Engineer: How does a nanobody grip a site that combines an exposed strand edge, greasy helix surfaces and scattered charges? The target is a LacI/GalR-like sensor domain-containing transcriptional regulator from unclassified Flavobacteriales.

Target sequence: MFKTGEIYITPDDRDLVQIVKNAKSKHLKIGNEIGIISYNDSTLKEVVDNGITTISTDFIKMGQTLANMILNRSKRLVENSCSLIIRNSL

Starting nanobody: QVQLQESGGGLVQPGGSLRLSCAASGDVSNLDVYGWYRQSPGKQRELVATIASNGTRVHVYSVKGRFTISRENAKNAWYLQMNSLKPEDTGVYYCHAEDSYYRDSWGQGTQVTVSS

Backbone model:
């Protein structure tokens, strides 16, 4: 699980491209030194870097999904209400 | 029951700063996750930042380097420090909390207006 630095959510793909480019230019290891969660999954996000964690839900369920992920709580309740795909960016 | 009250909103010039505060009262012992959301006119409410009881913080990328969420455990309060404000930050800001039973609580909202 991610332990160092800040975690950022990218609501659109332009922000995702920007943060990935910035992390590479600063030699930050995505998934270790910087965390990235992208909104809305796509097959491209499986292959960007070493895979980008994505979340697909309404804004209310996003807080519940993030809480479960941050605190390592049971995924059962979260999975009933949202789509979370954990990859190596987190 | 948990009640949330925001404060600290207002009118500020571009480049200015504001500090939003949220105070929680009622049955606060089980709160685990604390957040700030915002809603611009004509748009859906969006996550700005969240902080968990373990200290982990998440921010939306558009506020990177400008906004910081923090929490004061002893007072059941959390804050959003907003620096370098831009007109696109204008909106109603809502504090949010979730307890260990996945129950959500929301504040009434405080208006933030960034305008010259």
């Amino acid at each position: 699980m991610f332990k160092t630095g800040e975690i950022y959510i990218t609501p659109d793909d332009r922000d995702l491209v920007q943060i990935v480019k910035n992390a590479k230019s600063k030699h930050l290891k995505i998934g270790n030194e910087i965390g990235i969660i992208s909104y809305n999954d796509s097959t491209l996000k499986e292959v960007v870097d070493n895979g980008i964690t994505t979340i697909s839900t309404d804004f209310i369920k996003m807080g519940q999904t993030l809480a479960n992920m941050i605190l390592n709580r049971s995924k059962r309740l979260v999975e009933n209400s949202c789509s979370l795909i954990i990859r190596n960016s987190l | 029951q948990v009640q949330l009250q925001e404060s600290g909103g207002g009118l500020v010039q571009p480049g200015g700063s504001l500090r939003l505060s949220c105070a929680a009262s009622g049955d606060v012992s089980n709160l685990d996750v604390y957040g700030w959301y915002r809603q611009s006119p004509g748009k859906q409410r969006e996550l700005v930042a969240t902080i968990a009881s373990n200290g982990t913080r998440v921010h939306v990328y558009s506020v990177k380097g400008r906004f910081t969420i923090s929490r004061e455990n002893a007072k059941n309060a959390w804050y959003l420090q907003m620096n370098s404000l831009k007109p696109e930050d204008t909106g109603v800001y809502y504090c949010h909390a979730e307890d260990s039973y996945y129950r959500d609580s929301w504040g009434q909202g405080t208006q933030v207006t960034v305008s010259s």

Analyst: All structures here are computed, and each binding change reflects a model's assessment of the interface, not a measurement. Numbering is sequential along each chain, with no antibody scheme. Initially, binder H59 and Y61 pair backbone to backbone with the target strand at I7 and I9. CDR1 and CDR2 cover the target helix at A67, I70 and L71, while CDR3 reaches its Q64 and N68.

Engineer: Does T56I in CDR2 give better affinity than the starting design has?

Analyst: Yes, predicted affinity improves, and this becomes the working design. Both side chains rest against target I70, but isoleucine has no hydroxyl and probably suits that nonpolar neighbour better. Binder H59 also gains a hydrogen bond to target E6.

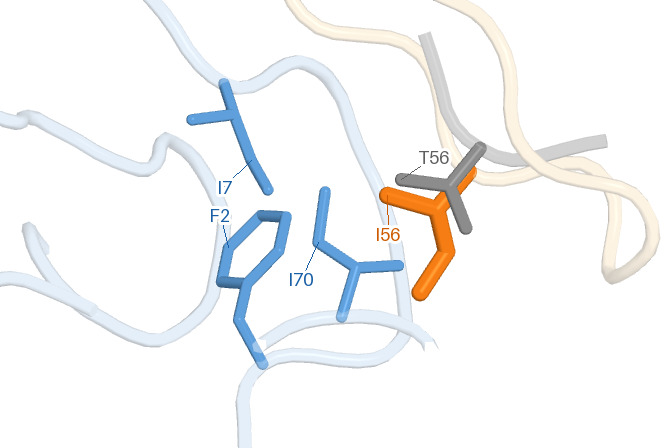
T56I, with the old side chain gray, the new one orange, and target F2, I7 and I70 blue. Only one of the repeated predictions is pictured each time, with dashes for its possible hydrogen bonds; a bond that most other predictions lack is treated as absent in the text.

Engineer: Does H59M in CDR2 favour or disfavour binding?

Analyst: Neither, as modelled, so H59 stays. Methionine gives up the hydrogen bond to target E6 but keeps the strand pairing and the contact with target Y8. Binder R57 gains a backbone bond to target G5, which may compensate.

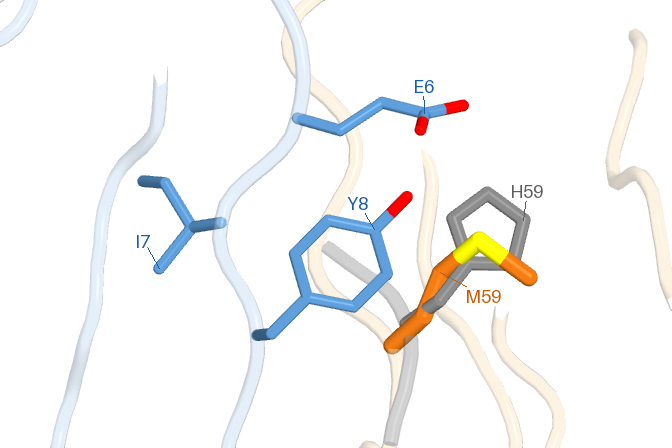
H59M beside target E6, I7 and Y8.

Engineer: What does R57N, in the same loop, do to binding?

Analyst: It severely impairs predicted binding and is dropped. Arginine forms a salt bridge with target E6, which short, neutral asparagine cannot replace. That is a plausible cause, though the variant has no reliable pose to inspect.

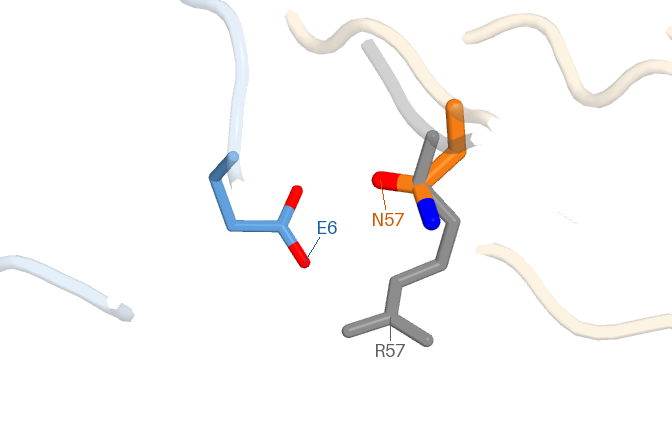
R57N beside target E6.

Engineer: Were the binder to carry D32N, R57Q and S100V, how would it fare?

Analyst: Likely worse than the working design, which stands. The mutations remove the charges behind the salt bridges from CDR1's D32 to target R73 and from binder R57 to target E6. S100 in CDR3 only grazes target R73. The new placement is uncertain, and this step isolates no single cause.

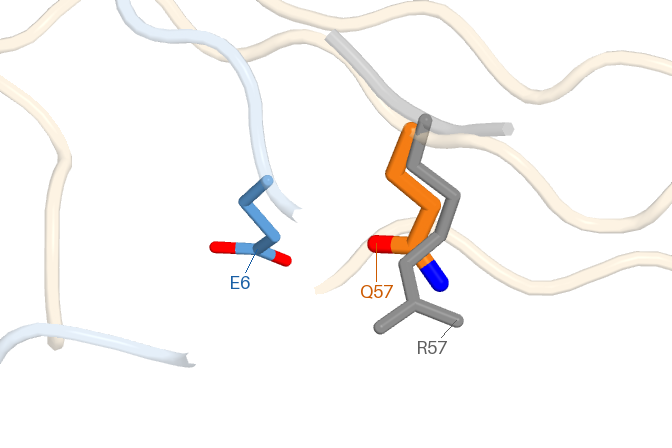
R57Q beside target E6.

Engineer: Does S100T alone improve affinity?

Analyst: No, predicted affinity is about equal, so serine stays. Either residue merely brushes target R73, and the added methyl apparently finds little to do.

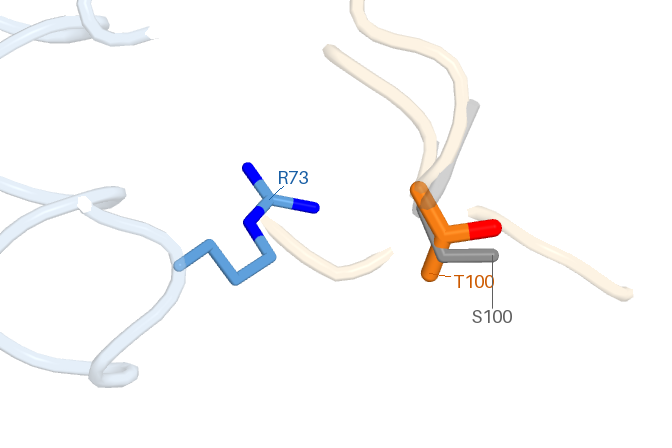
S100T beside target R73.

Engineer: Do I56F, R57K and E98Y together favour or disfavour binding?

Analyst: They disfavour it in the prediction and are set aside. In the working design, I56 meets target I70, R57 pairs with target E6, and CDR3's E98 touches target Q64 and pairs with R73. The variant cannot be placed reliably. Keeping a positive charge at 57 is not enough in this combination, but either new ring could also be responsible.

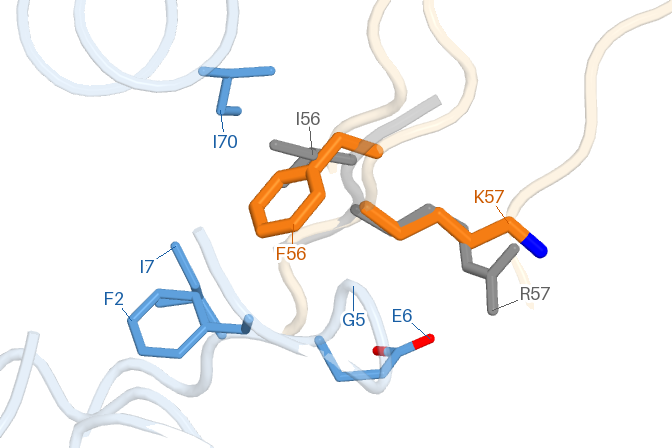
I56F and R57K among target F2, G5, E6, I7 and I70.

Engineer: What does D32A do to binding?

Analyst: It leaves computed binding essentially unchanged, and D32 stays. Aspartate lies against target L71 and forms a salt bridge with R73, whereas alanine hardly reaches either. That bridge therefore seems dispensable here.

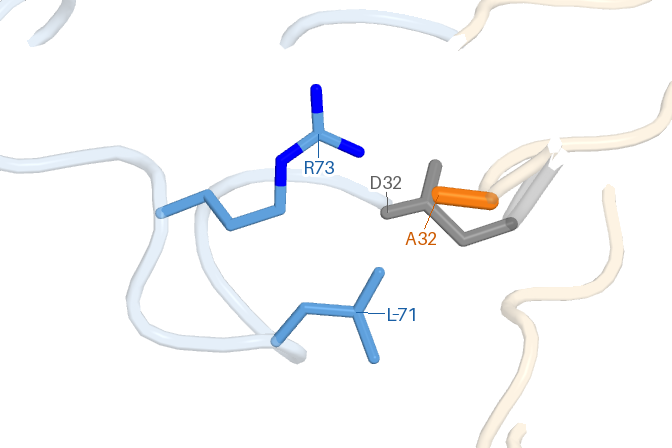
D32A beside target L71 and R73.

Engineer: How would the binder fare with V33Y in CDR1?

Analyst: Likely on par with the working design, so valine stays. Valine touches target A67, while tyrosine spreads across L66, A67, I70 and L71. The binder's framework also gains contacts with target F59 and I9. The contacts don't explain why this brings no benefit.

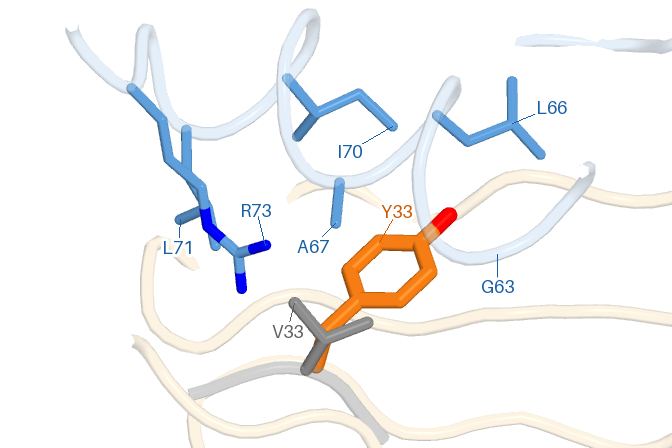
V33Y among target G63, L66, A67, I70, L71 and R73.

Engineer: Does R57W give better affinity?

Analyst: No, predicted affinity is far poorer, and arginine stays. Tryptophan is large but cannot form the salt bridge to target E6, and no dependable pose emerges. Taken with asparagine, this suggests that neither bulk nor polarity substitutes for arginine's charge and shape.

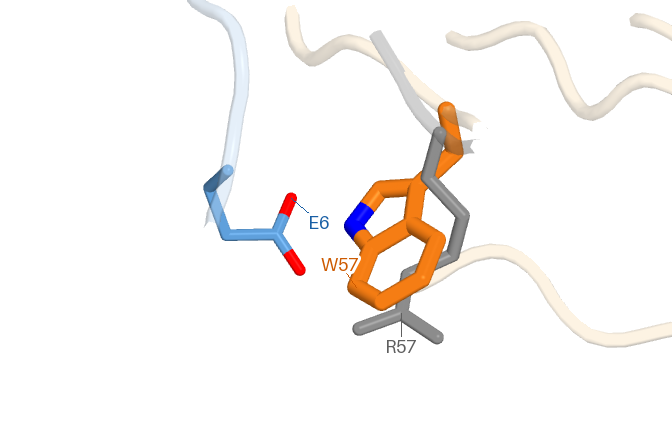
R57W beside target E6, with the variant laid onto the earlier design's pose.

Engineer: Do V33M, T50Q and H59F favour or disfavour binding?

Analyst: They favour modelled binding, and all enter the working design. Methionine keeps target A67 and adds I70. In CDR2, T50 has no steady partner, while glutamine just reaches target G63 and L66. Phenylalanine trades histidine's hydrogen bond to target E6 for packing against it, retaining target Y8 and the strand pairing.

Elsewhere, binder I56 gains target F2 and T4, and binder N54 bonds to the backbone of target I70. A closer fit over both helix and strand may explain the gain, but no one mutation can claim it.

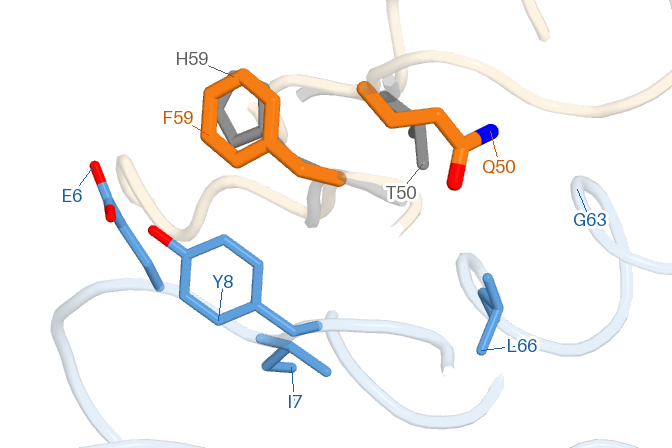
H59F and T50Q among target E6, I7, Y8, G63 and L66.

Engineer: What does Y102R in CDR3 do?

Analyst: It leaves predicted binding about the same and is not kept. Tyrosine lies against target N68 and R73. Arginine adds a hydrogen bond to N68 but brings its positive charge near R73, so the effects may cancel.

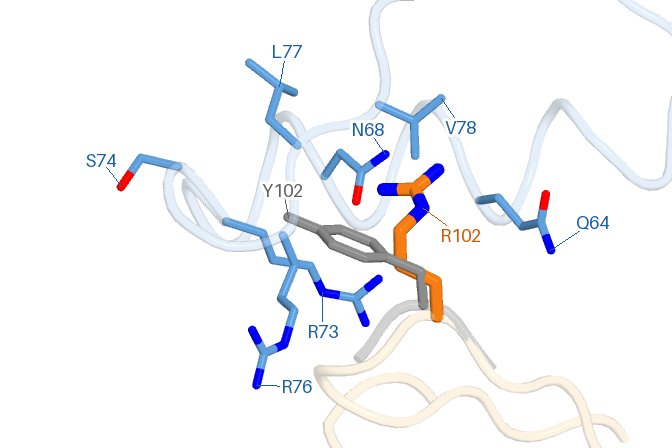
Y102R with target Q64, N68, R73, S74, R76, L77 and V78.

Engineer: Were the binder to carry A52W, R57S and E98K, how would it fare?

Analyst: Likely far worse, so none is kept. Serine removes the salt bridge to target E6, lysine reverses the charge facing target R73, and tryptophan may crowd target L71 where CDR2's small A52 fits. Without a trustworthy pose, these remain possible causes.

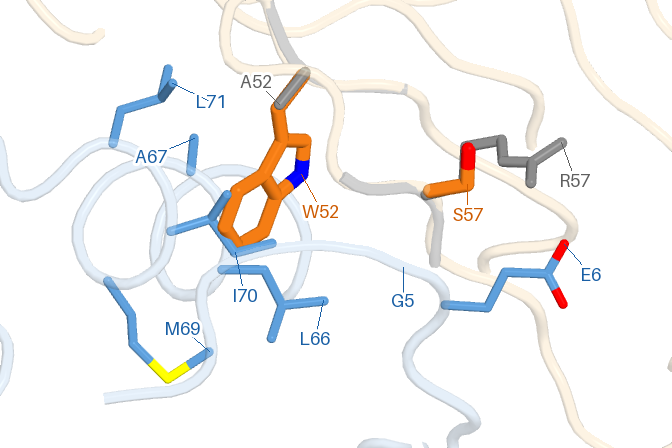
R57S and A52W laid onto the earlier design's pose, with target G5, E6, L66, A67, M69, I70 and L71.

Engineer: Does D32S, with the reversions Q50T and F59H, improve affinity?

Analyst: No, computed affinity is far poorer, and the working design stands. Serine loses the bridge to target R73, threonine no longer reaches target G63, and histidine returns to hydrogen bonding with target E6. Binder Y37 also loses its bond to target I60, binder R57 its bond to target G5, and binder I56 its contact with target T4. Since D32A is tolerated in an earlier background, the reversions are the likelier cause, though neither is isolated.

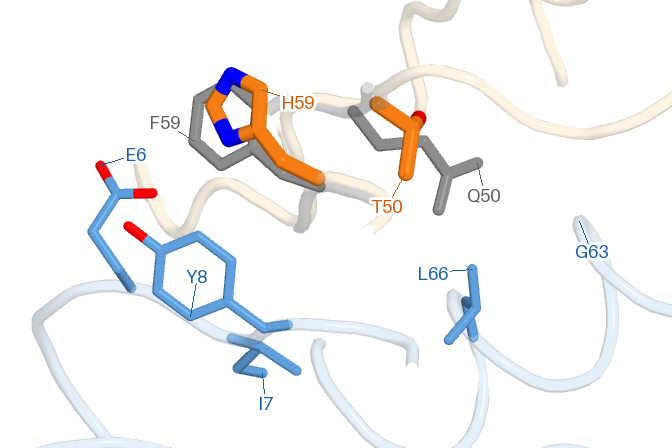
F59H and Q50T among target E6, I7, Y8, G63 and L66.

Engineer: Does E98D favour or disfavour binding?

Analyst: It strongly favours predicted binding and joins the working design. Aspartate keeps the salt bridge to target R73 and the contact with Q64, gives up packing against R73, and adds a hydrogen bond to Q64. Binder L47 now touches target G63, and binder Q50 bonds to that glycine's backbone, while binder A52 and N54 lose their respective links to target L71 and I70. The shorter acid seems to let the helix settle differently without sacrificing the charge pair.

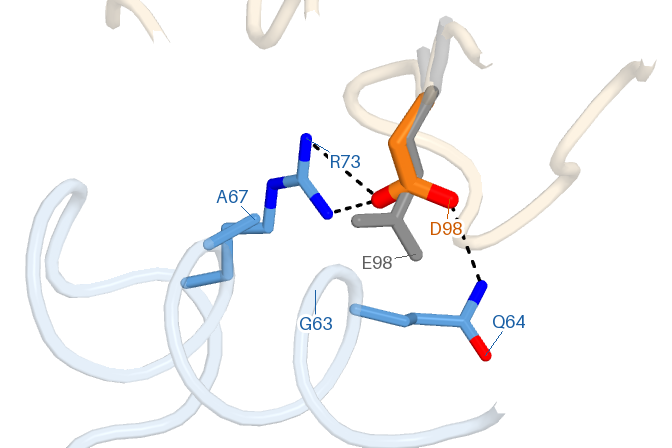
E98D among target G63, Q64, A67 and R73.

Engineer: What do R57L, V58F and Y102D do to binding?

Analyst: They greatly impair it in the model and are discarded. Leucine cannot pair with the charge on target E6. Phenylalanine may overfill the space where CDR2's V58 meets target I7 and I9, and aspartate removes the ring lying against target N68 and R73. The pose is too uncertain to confirm any of this.

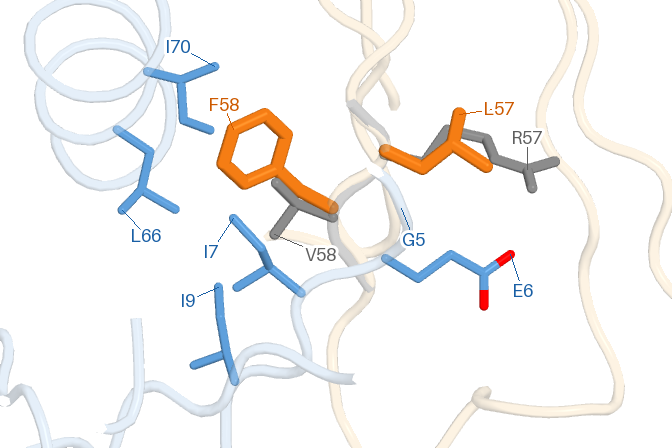
R57L and V58F laid onto the earlier design's pose, with target G5, E6, I7, I9, L66 and I70.

Engineer: How would it fare with I56D, R57Y and D104Q?

Analyst: Likely far worse, so nothing carries forward. Aspartate puts a charge where isoleucine nestles among target F2, K3, T4, I7 and I70, and tyrosine forfeits the bridge to target E6. CDR3's D104 only skims target Q64 and may matter less, but there is no reliable new pose to check.

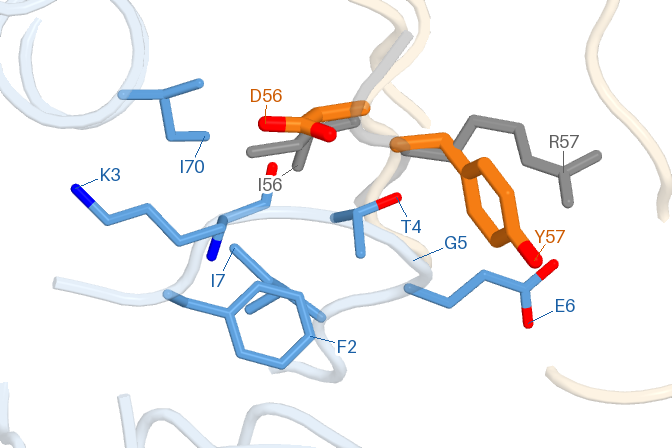
I56D and R57Y laid onto the earlier design's pose, with target F2, K3, T4, G5, E6, I7 and I70.

Engineer: Does Y102H give better affinity?

Analyst: No, expected affinity is about equal, and tyrosine stays. Histidine keeps the backbone bond to target Q64 and adds a hydrogen bond to target N68, but loses tyrosine's contacts with target R73. With small shifts elsewhere, the trade appears even.

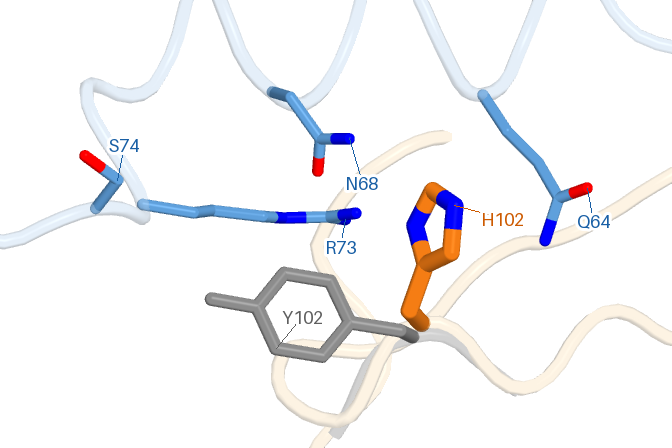
Y102H among target Q64, N68, R73 and S74.

Engineer: Which design comes out best overall?

Analyst: The one carrying V33M, T50Q, T56I, H59F and E98D. It is predicted to bind far better than the start, with a confidently modelled interface.

Its sequence: QVQLQESGGGLVQPGGSLRLSCAASGDVSNLDMYGWYRQSPGKQRELVAQIASNGIRVFVYSVKGRFTISRENAKNAWYLQMNSLKPEDTGVYYCHADDSYYRDSWGQGTQVTVSS

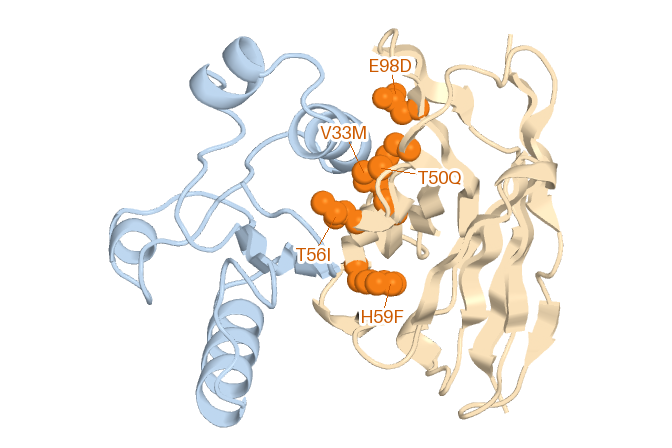
The whole final complex, with the target pale blue, the binder pale orange, and side chains that differ from the start as orange spheres.

Engineer: So what does this target want from a binder?

Analyst: The predictions favour backbone pairing from binder 57, 59 and 61 along the target's strand edge, with arginine at 57 facing target E6. Every variant lacking that arginine fares worse, although only asparagine and tryptophan appear alone. They also favour nonpolar isoleucine at 56 against target I70, and a short acid at 98 that engages both target Q64 and R73. Binder M33, Q50 and F59 help as a group, supplying flexible packing, a longer polar reach and an aromatic face.

Binder 32, 100 and 102 tolerate the single mutations tried, without gain. The predictions argue against replacing R57 and, less certainly because those mutations come in groups, against charge at 56, a positive residue at 98, or large rings at 52 and 58. As tyrosine at 33 shows, covering more of the target does not by itself improve predicted binding.